Scientist: The target is bacteriohemerythrin from Clostridia: MFEWKDEYSRNIKEIDDQHKNLLKIGSKLHEILKLKKHEDNYDEIMEILHELRDYTRYHFDCEEKLLEEHGYEDIYLHKFQHKFFLKKLENLELEDVDENQISVIMGLLVFVSDWIVEHILKTDGEYVEYLNSKGVY

The starting antibody Fv, with heavy (H:) and light (L:) chains each numbered sequentially, is: VH: QVQLKQSGPGLVQPSQSLSITCTVSGFEFKRTSSHWVRQSPGKGLEWLGVIRARGSTKYNTPFTSRLSINKDNSKSQVFFKMNSLQSNDTAIYYCARKDIKSGRLFEYWGQGTLVTVSA VL: DILLTQSPVILSVSPGERVSFSCRASQSVNVNLHWYQQRTNGSPRLLIKYVKALMDGIPSRFSGSGSGTDFTLSINSVESEDIADYYCQQSDQYPLTFGAGTKLELK

Predicted structure:
């Protein structure tokens, strides 16, 4: 579910490393289901969500600065896509985990997994050829 | 505006207990974690422990046997208690908090409580 | 526990100079590294979170860089108000740990 696959590579080391770390953070939710599903995990779930939000902002800032430095034409569209995702992640964080933690964790796993893969394959793939043509690897 | 106000004694005799109350003003006290950090000449800044939103705690290993952190959501207060103080426990003790949307970092700090353990 | 080693212990510089603070972790903390400023008689103040994200109200002369085990805080033109102790802190794992600090003083 949060395993790195070779097809996820965007041929830019800094970006690939950051994508690997996004998957690593997501896998922490999976570990809760495997190891702690019979406990109250509210505090741990919220720590993981806060880590994911903070790292996502870090990652998006890195991408946006890299694209700005190399004059990427669609930078404003890319920034809009980033803002839209952060808003969706913020809305996910507002859900109540008090009564249905297993169901909430499962929903979070699916959402986060699907989003990370879509971001890697679709959104970030749009700029790879451009940056590689500028010598960014 | 988030503010953290600390209370508690400044001078403590050896083997006594230290109690500090941190009173938090501002929104969302119950949904955030509260950390305790001390600062001493010998060891600098040292993380002591945390109480999180649902009351779960983690303590730094050297303190697990003598540290207790509790809170009262209705009063927006966090309570720090450490037993069996010795002279090397002389330090400034801080309560510190992250914003509800941040990771494990310290955005808000109390004014500090200087605790001197007399010889 | 993750040991954070800061160097140098003291930085003495003239106003307007560039200065850099080093923090090295005993194992990778990825980007979970934060910088604090502490002025005399004050509480620590969060300057930079996650290596390079400046907190609101922090001047743009401050910047951070690094990843993994080696991190740098920089001030590109030191001002007198920057006289303080500077600490790094990791949040990668419990227990949370701090470096021993670097003192910045004007010469």
């Amino acid at each position: 579910m949060f395993e790195w696959k070779d097809e996820y590579s965007r041929n830019i080391k800094e970006i690939d490393d950051q994508h690997k770390n996004l998957l690593k953070i997501g896998s922490k939710l999976h570990e809760i289901l495997k190891l702690k599903k019979h406990e109250d995990n509210y505090d741990e779930i919220m720590e993981i969500l806060h880590e994911l939000r903070d790292y996502t902002r870090y990652h998006f800032d890195c991408e946006e600065k890299l694209l700005e430095e190399h004059g990427y034409e669609d930078i404003y569209l890319h920034k809009f896509q980033h803002k839209f995702f952060l808003k969706k992640l913020e809305n996910l964080e507002l859900e109540d985990v008090d009564e249905n933690q297993i169901s909430v964790i499962m929903g979070l796993l699916v959402f986060v997994s699907d989003w990370i893969v879509e971001h890697i394959l679709k959104t970030d793939g749009e700029y790879v050829e451009y940056l590689n043509s500028k010598g960014v690897y | 505006q988030v503010q953290l106000k600390q209370s508690g004694p400044g001078l403590v005799q050896p083997s006594q207990s230290l109690s500090i109350t941190c009173t938090v003003s501002g929104f969302e006290f119950k949904r955030t974690s509260s950390h305790w950090v001390r600062q001493s000449p010998g060891k600098g800044l040292e993380w002591l422990g945390v109480i999180r939103a649902r009351g779960s705690t983690k303590y730094n290993t050297p303190f697990t046997s003598r540290l207790s952190i509790n809170k009262d959501n209705s009063k927006s207060q966090v309570f720090f208690k450490m037993n069996s103080l010795q002279s090397n426990d002389t330090a400034i003790y801080y309560c510190a908090r992250k914003d509800i949307k941040s990771g494990r970092l310290f955005e808000y700090w109390g004014q500090g409580t200087l605790v001197t353990v007399s010889a | 526990d993750i040991l954070l080693t800061q160097s140098p212990v003291i930085l003495s510089v003239s106003p307007g100079e560039r200065v850099s603070f080093s923090c090295r972790a005993s194992q990778s903390v990825n980007v979970n590294l934060h910088w604090y400023q502490q002025r005399t008689n004050g509480s620590p103040r969060l300057l930079i979170k996650y290596v390079k994200a400046l907190m609101d109200g922090i001047p743009s002369r401050f910047s951070g860089s690094g990843s993994g085990t080696d991190f740098t805080l920089s001030i590109n033109s030191v001002e007198s108000e920057d006289i303080a102790d500077y600490y790094c802190q990791q949040s990668d794992q419990y227990p949370l740990t701090f470096g021993a600090g670097t003192k910045l003083e004007l010469k």

All structures and binding effects here are computed predictions, not measurements.

What does H:R52N + H:S102N + L:N30Q do?

Colleague: The modelled interaction gets far weaker. With no reliable pose, the new contacts are unknown. In CDR-H2, H:Arg52 forms a salt bridge with the target's Glu47, which short, neutral asparagine cannot reproduce, though the other edits may also matter.

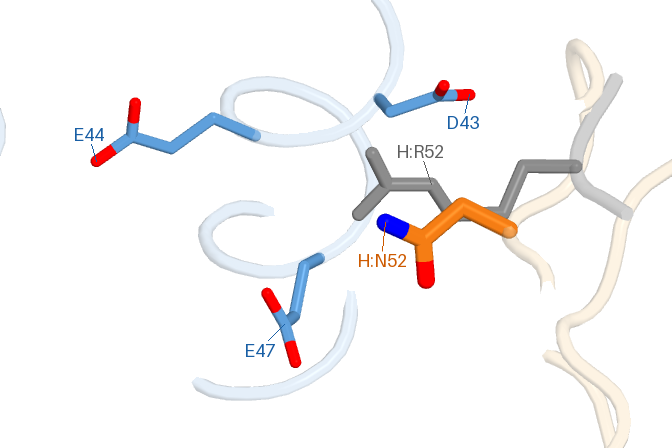
H:R52N near target Asp43, Glu44 and Glu47, with the old side chain gray, the new one orange and target residues blue. In every panel, a dashed line is a polar contact in that particular model; some don't hold up in repeat predictions, and the text doesn't count them.

Scientist: And H:G103T + H:R104F, in CDR-H3?

Colleague: The modelled interface holds about level. H:Phe104 rests against the target's Glu47, as arginine did. The pose shifts, and H:Thr103 trades a backbone hydrogen bond to target Asp54 for packing against Glu47.

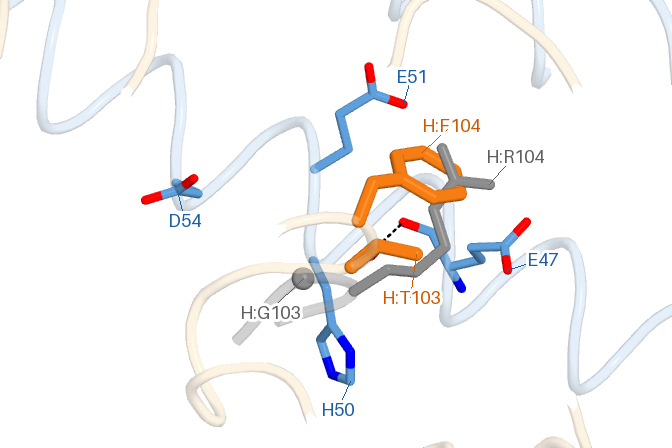
H:G103T + H:R104F with target Glu47, His50, Glu51 and Asp54.

Scientist: How about H:R52H + H:S56N + L:K52F?

Colleague: The modelled interface deteriorates sharply, leaving no dependable pose. The original residues contact the target's Glu47, Asp43 and Tyr58. Mostly neutral histidine may replace arginine poorly beside those acids, but its effect isn't isolated.

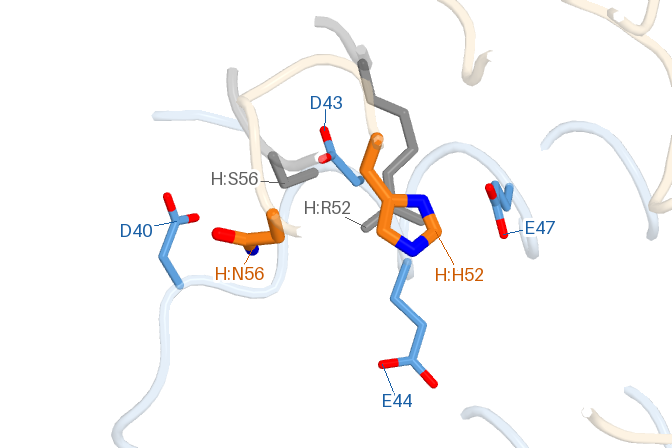
H:R52H + H:S56N with target Asp40, Asp43, Glu44 and Glu47.

Scientist: What comes of H:R54D + H:G103S + L:Y50G?

Colleague: A much weaker modelled interaction, with the placement uncertain. H:Arg54 pairs with the target's Asp40 and Asp98, which would probably repel aspartate. Glycine also removes the L:Tyr50 side chain that hydrogen-bonds to target Asp54.

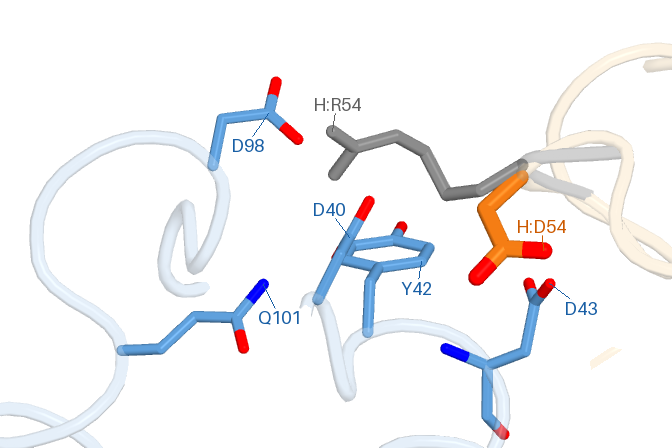
H:R54D laid onto the earlier pose, with target Asp40, Tyr42, Asp43 and Asp98.

Scientist: And L:K49D + L:Y50E, where the framework meets CDR-L2?

Colleague: The modelled interaction gets weaker. Light position 49 has no stable contact either way. The pose changes, and L:Glu50 loses tyrosine's hold on target Asp54 and lies near target Glu39, a probably unfavorable meeting of acids.

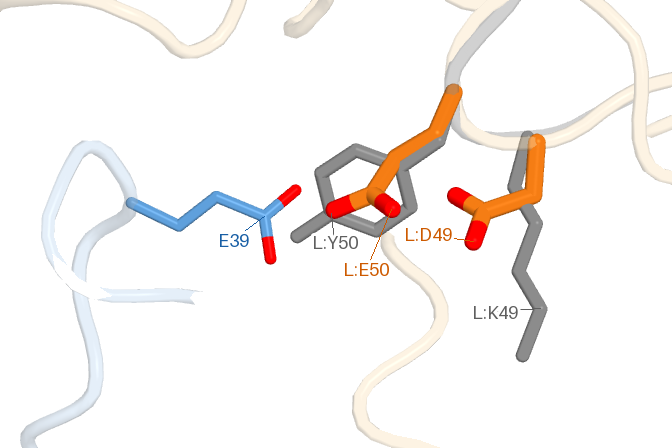
L:K49D + L:Y50E with target Glu39, the old binder laid onto the new pose.

Scientist: What about H:S102K + L:N30D?

Colleague: This mutant's modelled interface deteriorates greatly. In the baseline, the H:Ser102 backbone hydrogen-bonds to target His50, and L:Asn30 to target Asn21. The added charges might disturb both sites, but there is no trustworthy pose to check.

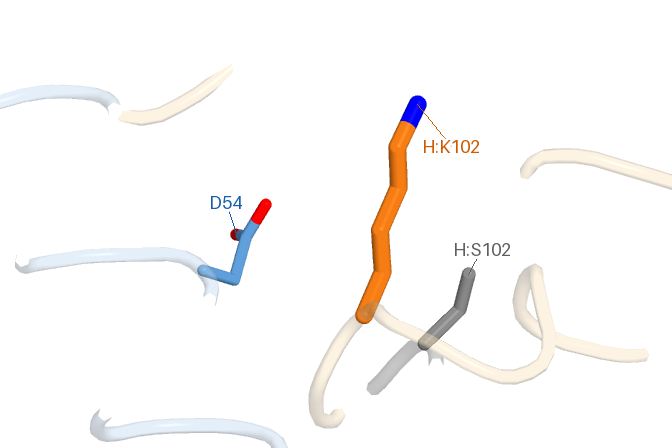
H:S102K with target Asp54.

Scientist: How does H:I100R + L:Y94F fare?

Colleague: It weakens the modelled interaction. As the pose shifts, H:Arg100 loses isoleucine's backbone hydrogen bond to target His50. In CDR-L3, phenylalanine lacks the hydroxyl that bonded to target Glu47. Either loss could contribute.

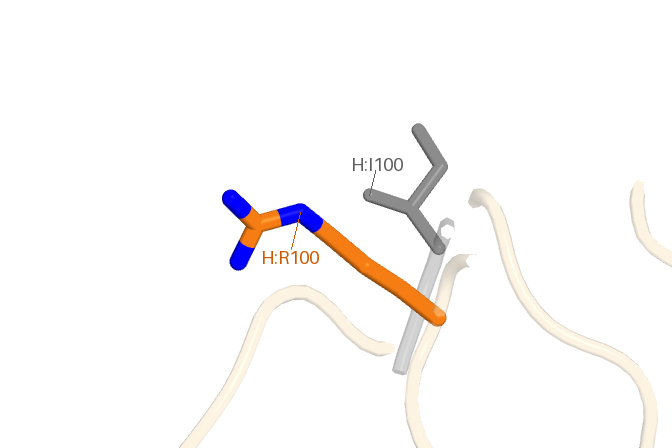
H:I100R, with no target residue near enough to draw.

Scientist: And H:G55I + L:K52R?

Colleague: Modelled strength is essentially unchanged. Heavy position 55 only grazes target Asp43 with either residue. L:Arg52 gives up lysine's packing against target Tyr58 and approaches the similarly charged target Lys65, at no evident net cost.

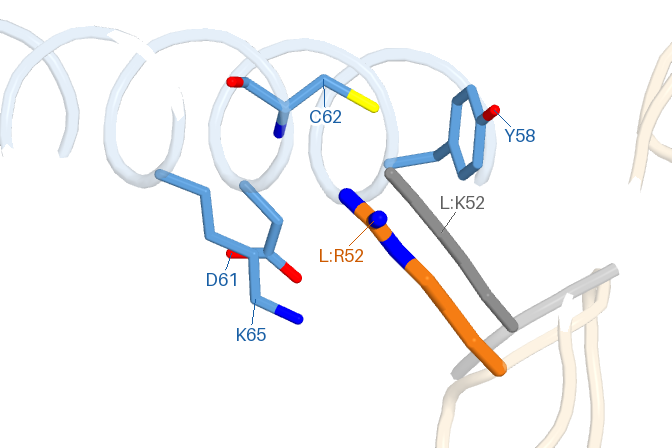
L:K52R with target Tyr58, Asp61, Cys62 and Lys65.

Scientist: What happens with H:K101Y + H:S102G, in CDR-H3?

Colleague: The modelled interface improves, making this the baseline. H:Lys101 only brushed the target, whereas tyrosine packs against its Arg53 and Glu93. A neutral ring plausibly suits arginine better than another positive charge does. H:Gly102 loses the backbone bond to target His50 but might help the loop adjust, so the credit can't be divided.

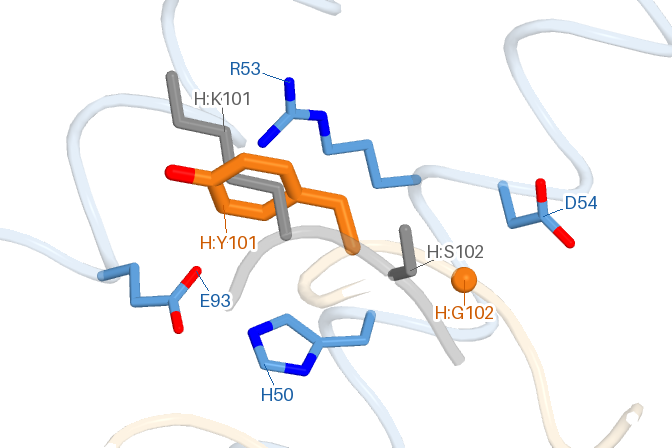
H:K101Y + H:S102G with target His50, Arg53, Asp54 and Glu93.

Scientist: And L:S28N + L:N30S + L:N32S, in CDR-L1?

Colleague: The modelled interaction stays about the same. A hydrogen bond to target Asn21 passes from L:Asn32 to L:Ser30, apparently an even exchange. Light position 28 makes no lasting contact.

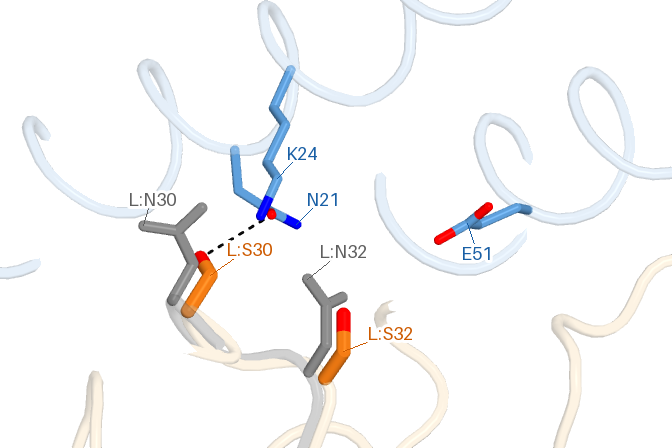
L:N30S + L:N32S with target Asn21, Lys24 and Glu51.

Scientist: What does H:G55V + H:S56G + L:Y50P give?

Colleague: A far weaker modelled interaction. L:Pro50 still touches target Tyr58 but loses tyrosine's hydrogen bonds and its packing against target Asp54 and Tyr55. H:Gly56 lets go of target Asp43, and the pose shifts. New contacts from H:Val55 to target Asp40 and Asp43 evidently don't compensate.

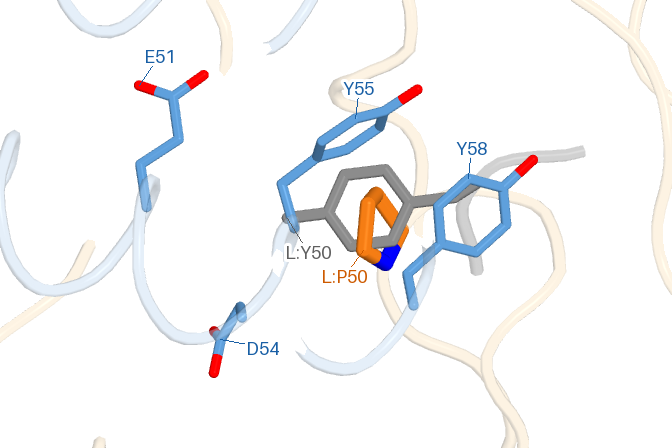
L:Y50P with target Glu51, Asp54, Tyr55 and Tyr58.

Scientist: How about H:K30T + L:N30I + L:K52N?

Colleague: The modelled interaction gets stronger, and all three edits carry forward. L:Ile30 lies against the target's Asn21 and Lys24, which asparagine hardly reached. L:Asn52 gives up a salt bridge to target Glu14 but hydrogen-bonds to target Tyr58. Heavy position 30 has no stable contact, so the light-chain edits seem the likelier cause.

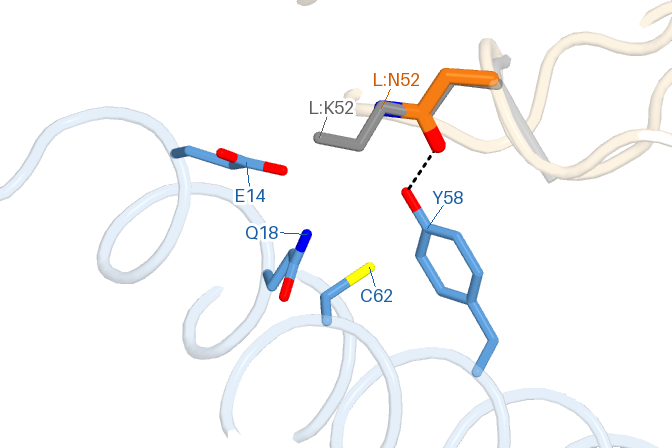
L:K52N with target Glu14, Gln18, Tyr58 and Cys62.

Scientist: And H:R52Y + H:S56T + L:V31T?

Colleague: This mutant improves the modelled interface and becomes the baseline. H:Tyr52 replaces the salt bridge to target Glu47 with a hydrogen bond and packing, while H:Thr56 keeps serine's bonds to target Asp43. L:Thr31 exchanges valine's packing for a hydrogen bond to target Tyr55, and H:Lys58 gains a salt bridge to target Glu44. Any of these could contribute.

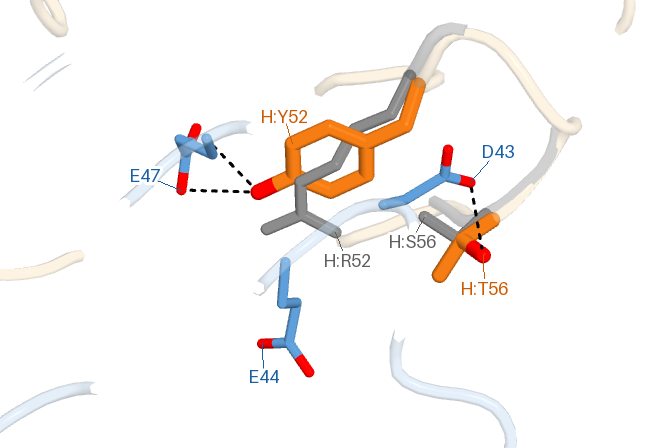
H:R52Y + H:S56T with target Asp43, Glu44 and Glu47.

Scientist: What follows from H:Y52R + H:G55Y?

Colleague: Little change in modelled strength, so the baseline stays. H:Arg52 restores the salt bridge to target Glu47, H:Lys58 loses its own, and H:Tyr55 merely skims target Asp43. Arginine and tyrosine therefore seem comparable at heavy position 52.

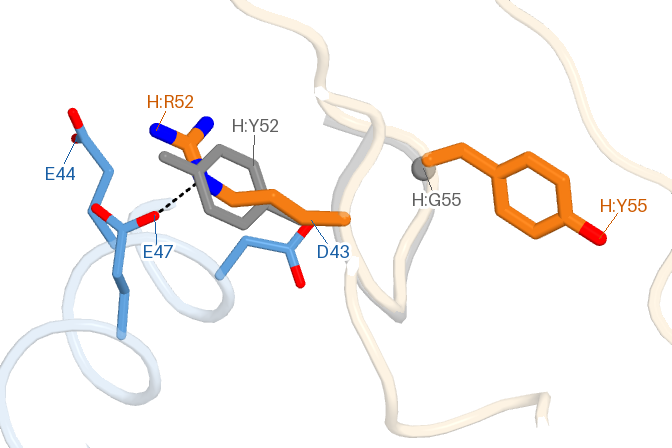
H:Y52R + H:G55Y with target Asp43, Glu44 and Glu47.

Scientist: And H:Y52D + H:G103S?

Colleague: The modelled interface deteriorates. H:Asp52 puts negative charge beside the target's Asp43 and Glu47, and salt bridges from H:Arg54 and H:Lys58 disappear. H:Ser103 keeps the backbone bond to target Asp54, so repulsion is the likelier explanation.

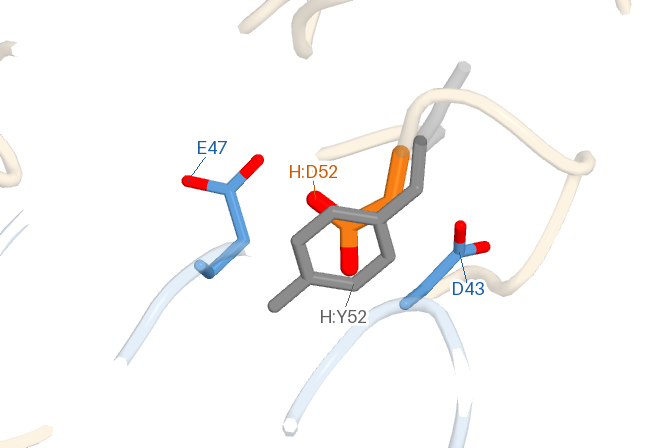
H:Y52D with target Asp43 and Glu47.

Scientist: What about H:T32Q + H:A53G + L:T31V?

Colleague: The modelled interaction gets weaker. L:Val31 packs against target Asn21 and Tyr55 but lacks threonine's hydrogen bond, which may matter despite contacts gained elsewhere. The heavy positions' contacts don't change, though those edits could affect loop shape.

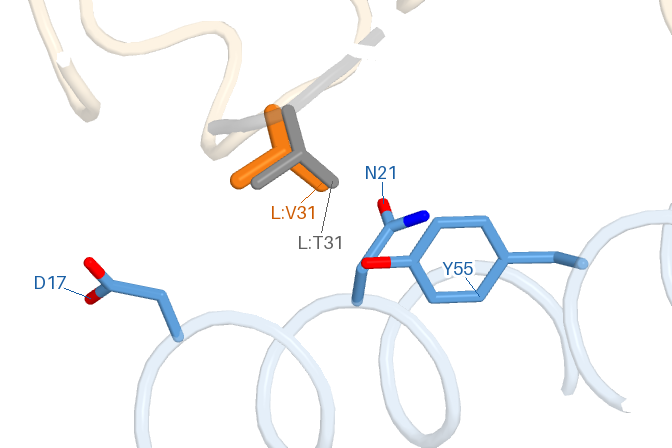
L:T31V with target Asp17, Asn21 and Tyr55.

Scientist: Which design is best overall?

Colleague: The one carrying H:K30T + H:R52Y + H:S56T + H:K101Y + H:S102G + L:N30I + L:V31T + L:K52N. Its modelled interaction is far stronger than the starting design's, with a confidently predicted interface. Its sequence is: VH: QVQLKQSGPGLVQPSQSLSITCTVSGFEFTRTSSHWVRQSPGKGLEWLGVIYARGTTKYNTPFTSRLSINKDNSKSQVFFKMNSLQSNDTAIYYCARKDIYGGRLFEYWGQGTLVTVSA VL: DILLTQSPVILSVSPGERVSFSCRASQSVITNLHWYQQRTNGSPRLLIKYVNALMDGIPSRFSGSGSGTDFTLSINSVESEDIADYYCQQSDQYPLTFGAGTKLELK

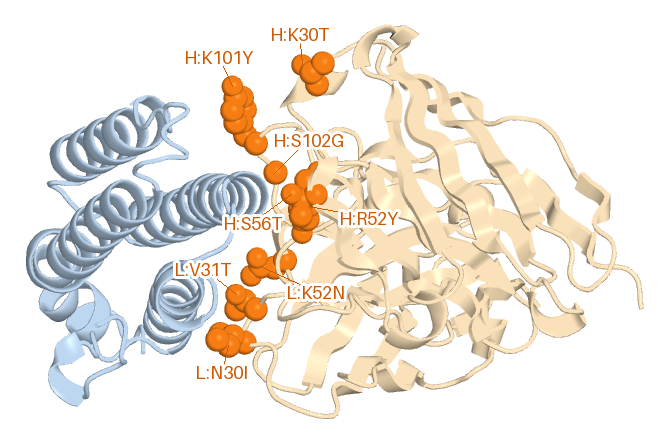
The final complex, with the target pale blue, the binder pale orange and side chains that differ from the start as orange spheres.

Scientist: So what does this target want from a binder?

Colleague: The predictions favor hydrogen-bond donors and positive charges facing the target's acidic Asp43, Glu44, Glu47 and Asp98. That means H:Arg54, H:Lys58, a small hydroxyl side chain at heavy position 56, tyrosine or arginine at heavy position 52, and L:Tyr94.

They also favor aromatic packing, with H:Tyr101 against target His50 and Arg53, and L:Tyr50 against target Asp54, Tyr55 and Tyr58. Backbone bonds from H:Ile100 and H:Gly103 hold CDR-H3 to the same stretch. Small polar L:Thr31 and L:Asn52 bond to the two target tyrosines, while nonpolar L:Ile30 covers target Asn21 and Lys24.

The predictions argue against acids at heavy positions 52 and 54, and against replacing L:Tyr50. Because every mutant combines edits, these single-position preferences remain inferences.